Q: What chemical problem does this site on SecB, the bacterial protein-export chaperone, pose for a binder?

A: It is a long, mostly hydrophobic surface built largely from beta strands, with a few polar side chains in and around it. A binder has to cover that surface without crowding it or stranding polar groups away from water. The structures and outcomes discussed here are all computed, and none has been measured experimentally.

Q: We have these two sequences.

Target: MTETAAPQEQTTPLFNIEKLYVKDLSLEIPGAPAIFLQRENPKIDLQMQSKATAVEEGVFEVEVMVTVTAKLGEKDQVMFLIEAKQAGIFQVRNLPPQK

Starting binder: DEEEEVLRMVYLVYVFMIAFVPAMKRIMRLVALIDRRLEKEVARAMRRMAKRAMREFRERALSRAEDREERERVERIFEEMEREFERELDEMDQ

Folding the sequences together gives this model.
């Protein structure tokens, strides 16, 4: 006689979000004060990266990093830089490890 | 096999949606503090970047489909996720 949890929970892969957190949130404005006095709009560059890291068996940290860089003038001088690195810990059960 | 592939794709999409949306919200707040004139440009660029990432996830999922029925199921799942994601992005454009 089996007293285990529902069979579907034990045999079906599950995704659980354990935690969500900010690893980095930064703002730098090396172009201050000039950027606030200028009428010329800076050029905006966006970059995104993501990665997953195994914390232990079936538990992964997944991170998304977005970088916004604003540049102005002929020298492409950096006016401001924003970096946001958001992550979460996810638990996966009943699923073989994958890349 | 089919169920495993679908869950893997959902996992990737959930990871992207769960992490990207808060990151974007934080970025847009900082942009507004610097120069409100840039909000539309940055939001548009971030939306474009997000749509490209979702398209890449979708293409990966479709490349794993073995037949027409599996492809249609993958497409339905991604359409629902993309609709939900777009709703979240629209709320941030307030």
């Amino acid at each position: 006689m089996t007293e285990t949890a529902a069979p579907q929970e034990q045999t079906t892969p599950l995704f659980n979000i354990e935690k969500l957190y900010v690893k980095d949130l930064s703002l730098e404005i090396p172009g201050a004060p000039a950027i606030f006095l200028q009428r010329e709009n800076p050029k905006i560059d966006l970059q995104m990266q993501s990665k997953a890291t195994a914390v232990e068996e079936g538990v992964f940290e997944v991170e998304v990093m977005v970088t916004v860089t604003a540049k102005l003038g002929e020298k492409d001088q950096v006016m401001f830089l924003i970096e946001a690195k958001q992550a979460g810990i996810f638990q996966v059960r009943n699923l073989p490890p994958q890349k | 096999d089919e169920e495993e592939e679908v869950l893997r794709m959902v996992y990737l999409v959930y990871v992207f949606m769960i992490a990207f949306v808060p990151a974007m919200k934080r970025i847009m707040r900082l942009v507004a503090l610097i120069d409100r004139r840039l909000e539309k440009e940055v939001a548009r660029a971030m939306r474009r970047m997000a749509k490209r990432a979702m398209r890449e996830f979708r293409e990966r999922a479709l490349s794993r489909a073995e037949d027409r029925e599996e492809r249609e199921r993958v497409e339905r799942i991604f359409e629902e996720m993309e609709r939900e994601f777009e709703r979240e992005l629209d709320e941030m454009d307030q």

How do they meet?

A: The 94-residue minibinder lays two helices against the target. Each trial mutates the incumbent, meaning the best binder so far, beginning with this one.

Q: Classify the effect of Met49Leu on affinity: enhancing, neutral or detrimental?

A: Neutral, by prediction. In the binder's second helix, Met49 lies against target Leu46, Met48 and Val66. Leucine keeps the first two, but both it and binder Phe20 lose Val66. A shorter hydrophobic side chain apparently covers enough of this patch. The incumbent stays.

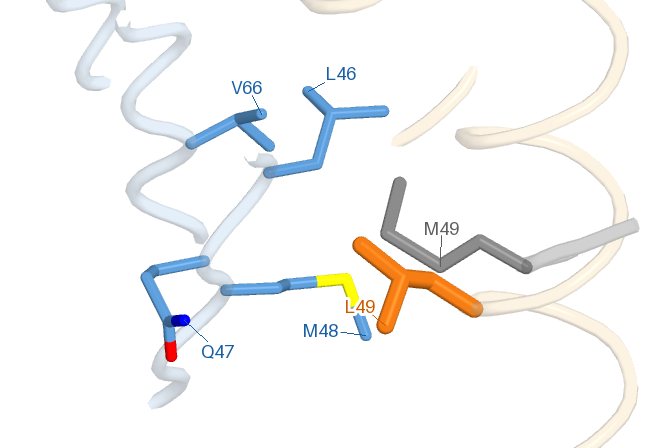
Met49Leu near target Leu46, Met48 and Val66, with the old side chain in gray, the new one in orange and target residues in blue. Only one of the repeated predictions is pictured each time, with dashes for its possible hydrogen bonds; a bond that most other predictions lack is treated as absent in the text.

Q: Is Ile34Trp bad news for binding?

A: Yes, the predicted loss is large, and it is dropped. Ile34, in the first helix, rests on target Leu27 and Phe80. Tryptophan keeps Phe80 and reaches Ile29, Phe36 and Met79, but leaves Leu27. Contacts also shift as far away as binder Tyr11 and Ile18, suggesting that the bulky ring disturbs how the helix sits.

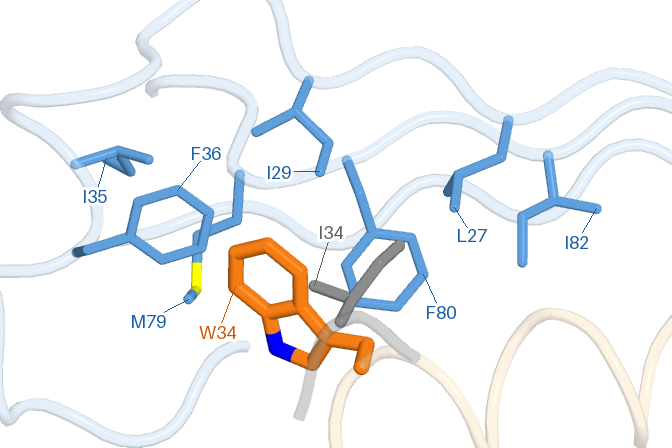
Ile34Trp among target Leu27, Ile29, Phe36, Met79 and Phe80.

Q: How does Arg8Lys compare with the incumbent?

A: It matches it closely in predicted affinity. Neither side chain, early in the first helix, holds a lasting contact with the target in this comparison, and the positive charge is preserved. Arginine stays.

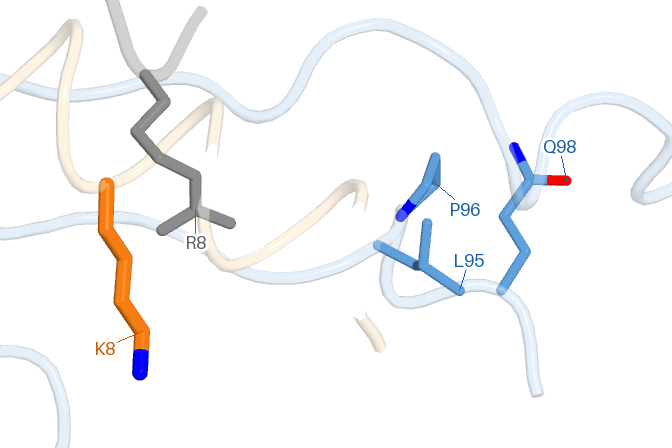
Arg8Lys near target Leu95, Pro96 and Gln98.

Q: Is Ala19Thr enhancing, neutral or detrimental?

A: Enhancing, in the prediction. Ala19, midway along the first helix, touches only target Val64. Threonine keeps that contact and adds Gln86 and Ala87. Binder Tyr11 also gains target Pro13 and Leu95, while binder Ile18 gains target Phe15. The slightly larger side chain probably fills spare room, in a spot where the neighboring glutamine may make a polar group acceptable. This becomes the incumbent.

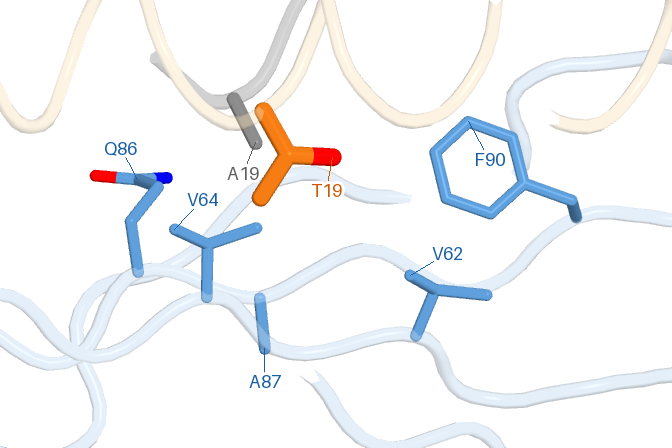
Ala19Thr beside target Val64, Gln86 and Ala87.

Q: Does Ile34Val spell bad news for binding?

A: No, it is predicted to be neither good nor bad. Valine is one carbon smaller but still meets target Leu27 and Phe80, although distant binder Arg8 loses a contact with target Gln98. A compact, branched hydrophobe seems sufficient here. Isoleucine stays.

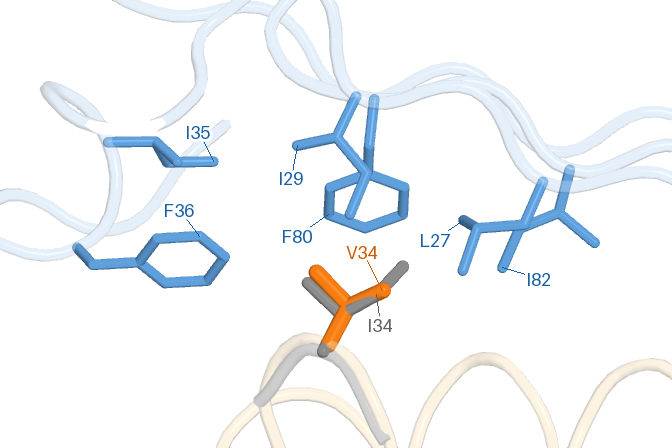
Ile34Val beside target Leu27 and Phe80.

Q: How does Leu30Ser measure up to the incumbent?

A: It falls short in predicted affinity and is discarded. Leu30, in the first helix, spans target Leu25, Leu27 and Ile82, whereas serine reaches only Ile82. Binder Ile27 and Ile34 pick up that same residue and binder Tyr11 gains a hydrogen bond to the backbone of target Arg93, but binder Arg37 loses one to the backbone of target Arg39. Serine is probably too short to cover this hydrophobic patch.

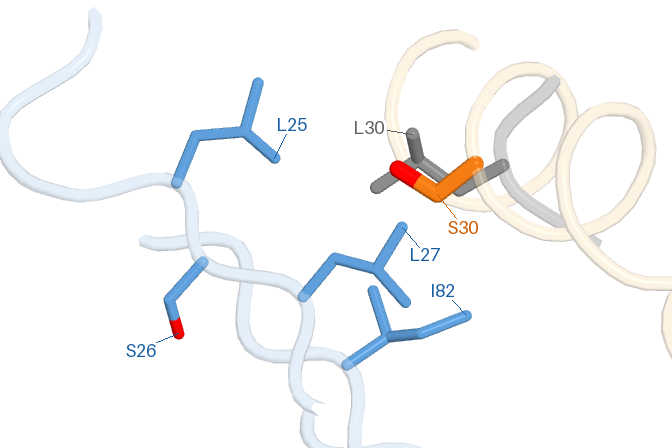
Leu30Ser facing target Leu25, Leu27 and Ile82.

Q: How would you classify Leu30Asn?

A: Strongly detrimental, by prediction, so leucine stays. Asparagine likewise keeps only target Ile82, and binder Arg37 again loses its bond to the target backbone. An amide on so short a stalk may be held against hydrophobic groups with no hydrogen-bond partner. The contacts do not clearly explain why it fares worse than serine.

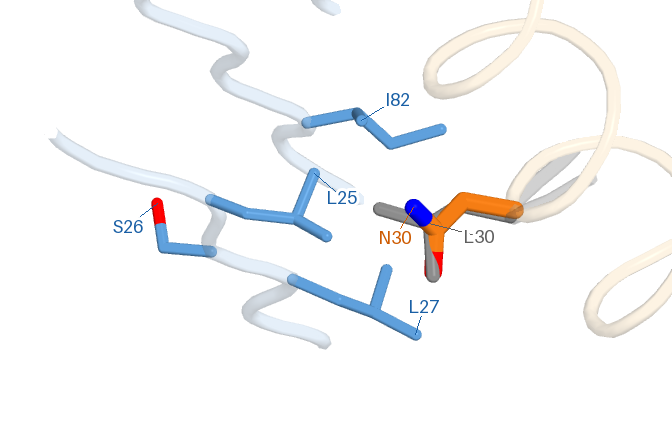
Leu30Asn facing target Leu25, Leu27 and Ile82.

Q: Is Val15Gly bad news for the binder?

A: No, it is good news for predicted binding. Val15, in the first helix, presses on target Val62 and Phe90; glycine only grazes those two and target Phe15. Around it, binder Leu12, Phe16 and Ala23 gain target Phe60, Ser50 and Gln86, respectively. In exchange, binder Tyr11, Leu30 and Met49 lose target Leu95, Leu27 and Val66. Glycine usually destabilizes a helix, but removing the side chain may let this stretch settle closer to the strands. The new incumbent carries Val15Gly+Ala19Thr.

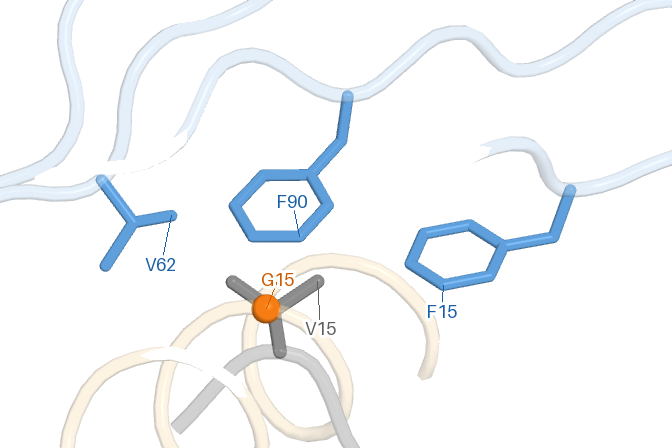
Val15Gly opposite target Phe15, Val62 and Phe90.

Q: Where does Tyr14Lys stand against that incumbent?

A: About level in predicted affinity, so it is not adopted. Both side chains reach from the first helix to target Phe15. Lysine's hydrocarbon stem can plausibly stand in for the ring while its charged tip stays in water.

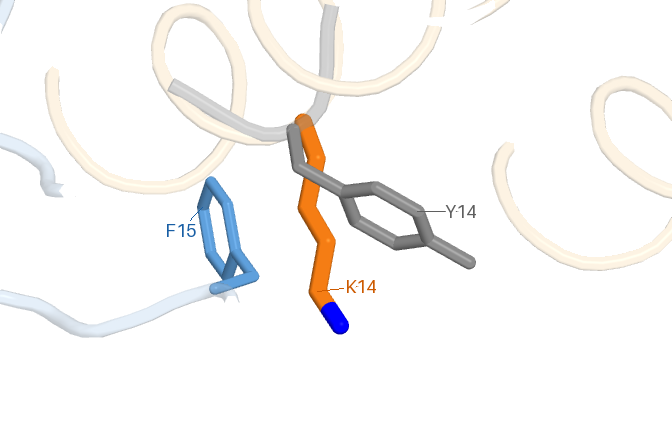
Tyr14Lys next to target Phe15.

Q: Which class does Arg37Leu fall into?

A: Neutral, as modelled. Arg37, in the second helix, hydrogen-bonds to target Asn41 and the backbone of Arg39, both in a loop. Leucine cannot make these bonds and finds no stable contact. They may be worth little because water competes for the same groups. Arginine stays.

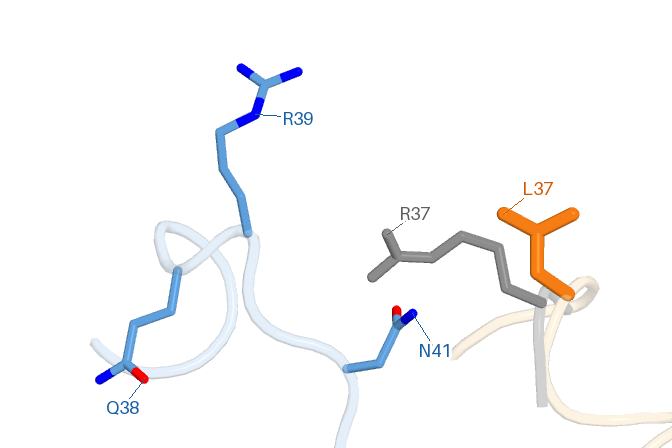
Arg37Leu near target Gln38, Arg39 and Asn41.

Q: With Gly15 now in the binder, is Ile34Val bad news?

A: Again neither good nor bad, by prediction. Ile34 now touches target Ile82 as well as Leu27 and Phe80. Valine gives up only Ile82, which suggests that the extra reach is dispensable. The incumbent is unchanged.

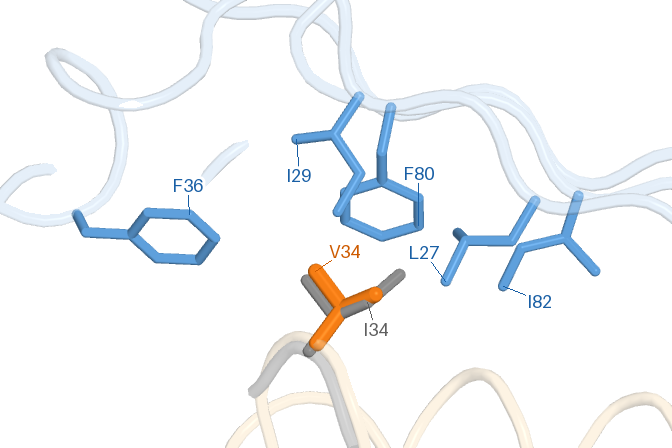
Ile34Val among target Leu27, Phe80 and Ile82.

Q: How does Arg26Asp compare with the incumbent?

A: Their predicted affinities are similar, and arginine stays. Arg26, in the first helix, lies on target Val22 and hydrogen-bonds to Gln86. Aspartate loses both and touches target Leu25 instead, while binder Leu30 regains target Leu27. Tolerance of a charge reversal suggests that neither the positive charge nor that bond is essential.

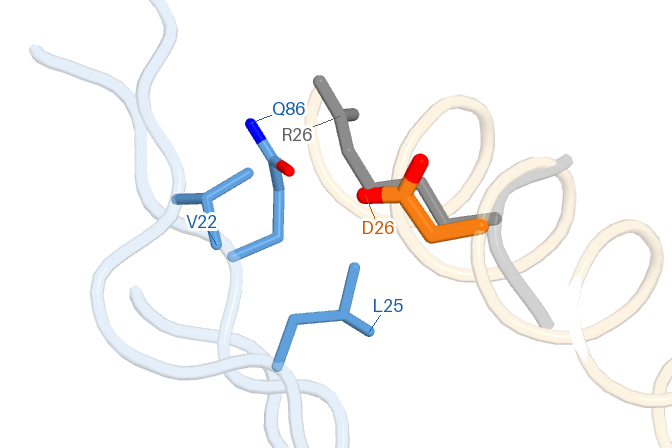
Arg26Asp near target Val22, Leu25 and Gln86.

Q: Is Thr19Asp enhancing, neutral or detrimental?

A: Neutral in the prediction. Aspartate keeps threonine's contacts with target Val64, Gln86 and Ala87 and adds a hydrogen bond to the backbone of Gly88. That bond may offset the cost of partly burying a charge. Both residues reach further than alanine, which fits the idea of spare room here. Threonine stays.

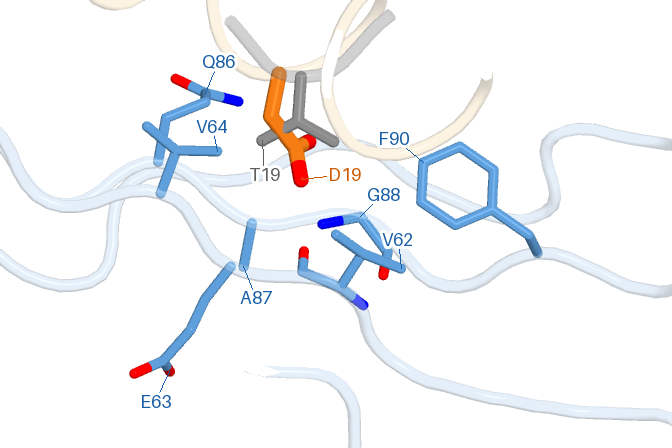
Thr19Asp beside target Val64, Gln86, Ala87 and Gly88.

Q: Does Leu30Gln mean bad news for binding?

A: No, little change is predicted either way, and leucine stays. In this incumbent, Leu30 touches target Leu25 and Ile82. Glutamine keeps only Ile82, as serine and asparagine do, so that contact does not explain the difference. Its longer stem may offer some hydrophobic cover while letting the amide reach water. The starting point also differs, since Leu30 has already lost target Leu27 and may have less to give up.

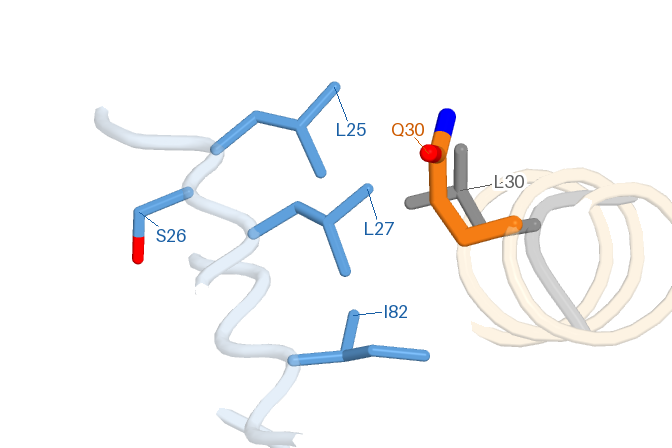
Leu30Gln facing target Leu25, Leu27 and Ile82.

Q: How does Tyr11Asn fare against the incumbent?

A: It is predicted to match it closely. Tyr11, in the first helix, lies against target Pro13, Phe15 and Val92. Asparagine keeps the last two and trades Pro13 for Phe60, while binder Leu30 recovers target Leu27. The aromatic ring seems unnecessary here, but the mutation is not carried forward.

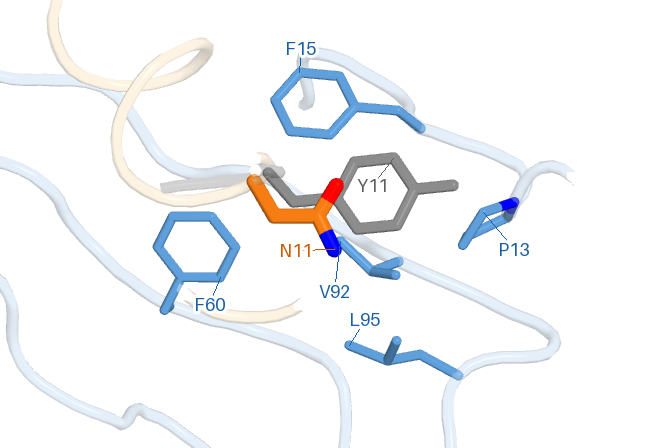
Tyr11Asn among target Pro13, Phe15, Phe60 and Val92.

Q: How would you classify Ala23Thr?

A: As predicted to be neutral. Ala23, in the first helix, touches target Gln86, whereas threonine meets Val66. Binder Thr19 and Pro22 lose contact with that glutamine as binder Arg26 leans onto it. The added bulk seems to redistribute contacts without improving the fit. Alanine stays.

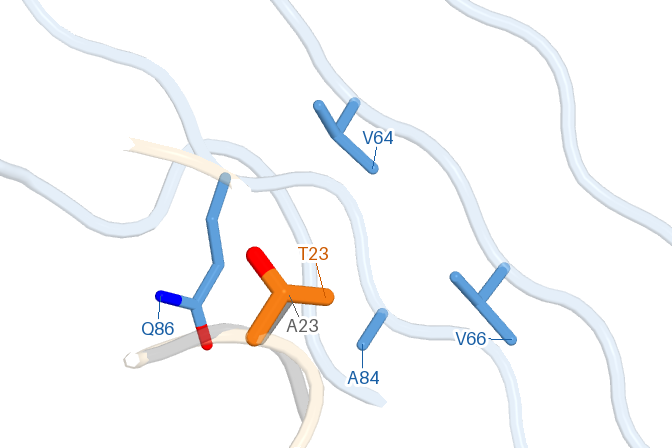
Ala23Thr near target Val66 and Gln86.

Q: Is Arg37Lys bad news?

A: Neither good nor bad for predicted binding, so it is not kept. Lysine preserves the charge but loses the hydrogen bonds to target Arg39 and Asn41, forming no lasting contact of its own. As with leucine, this suggests that those bonds contribute little.

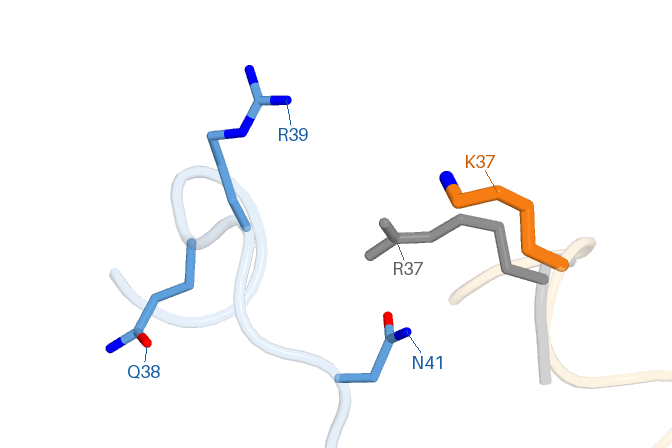
Arg37Lys near target Gln38, Arg39 and Asn41.

Q: How does Ala23Val compare with the incumbent?

A: Its predicted affinity is much the same, so alanine stays. Valine keeps target Gln86 and adds Val64 and Val66. However, binder Ile27 and Ile34 lose target Ile82, and binder Leu30 loses target Leu25. The local gain may be cancelled by looser packing further along the helix.

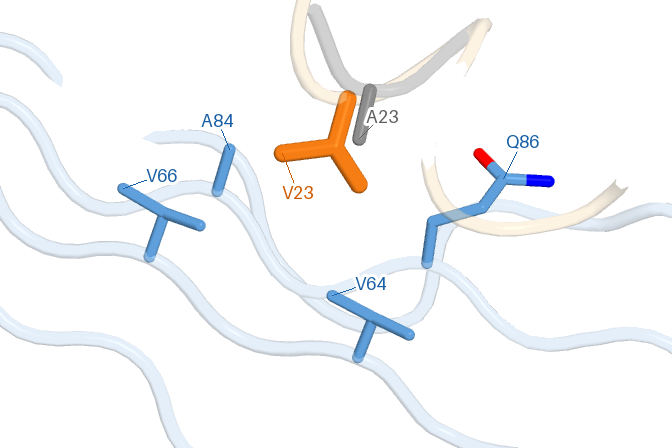
Ala23Val beside target Val64, Val66 and Gln86.

Q: Which design is best overall?

A: The one carrying Val15Gly+Ala19Thr. It is predicted to bind far better than the starting design, and its interface is modelled with confidence.

Final binder: DEEEEVLRMVYLVYGFMITFVPAMKRIMRLVALIDRRLEKEVARAMRRMAKRAMREFRERALSRAEDREERERVERIFEEMEREFERELDEMDQ

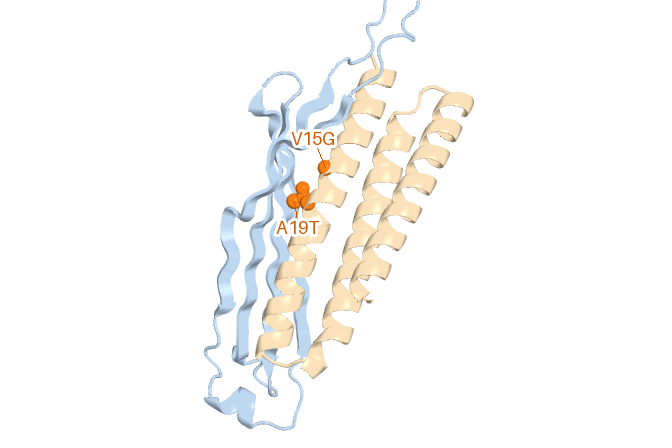
The whole final complex, with the target in pale blue, the binder in pale orange and the positions that differ from the start as orange spheres.

Q: What does this target want from a binder?

A: The predictions favor broad hydrophobic coverage with carefully sized side chains. Binder Phe16, Ile18, Phe20 and Ile27 cover the target's strands from the first helix, and Leu38, Val42, Met46 and Met49 extend the interface from the second. Of these, only Met49 is varied, and leucine serves about equally well, so the case for the others rests on their modelled contacts.

At binder position 15, the predictions prefer glycine to valine opposite target Val62 and Phe90. At 19, they favor slightly more reach than alanine toward target Gln86 and Ala87, with threonine and aspartate comparable. Position 30 suits leucine, with glutamine tolerated in the Gly15 design, and position 34 suits isoleucine or valine against target Leu27 and Phe80. Binder positions 8, 11, 14, 23, 26 and 37 accept the replacements tried with little predicted change.

The predictions argue against short polar side chains at 30 and a bulky tryptophan at 34. They also caution against judging a side chain by its own contacts, since its effect on the fit of the whole helix appears to matter too.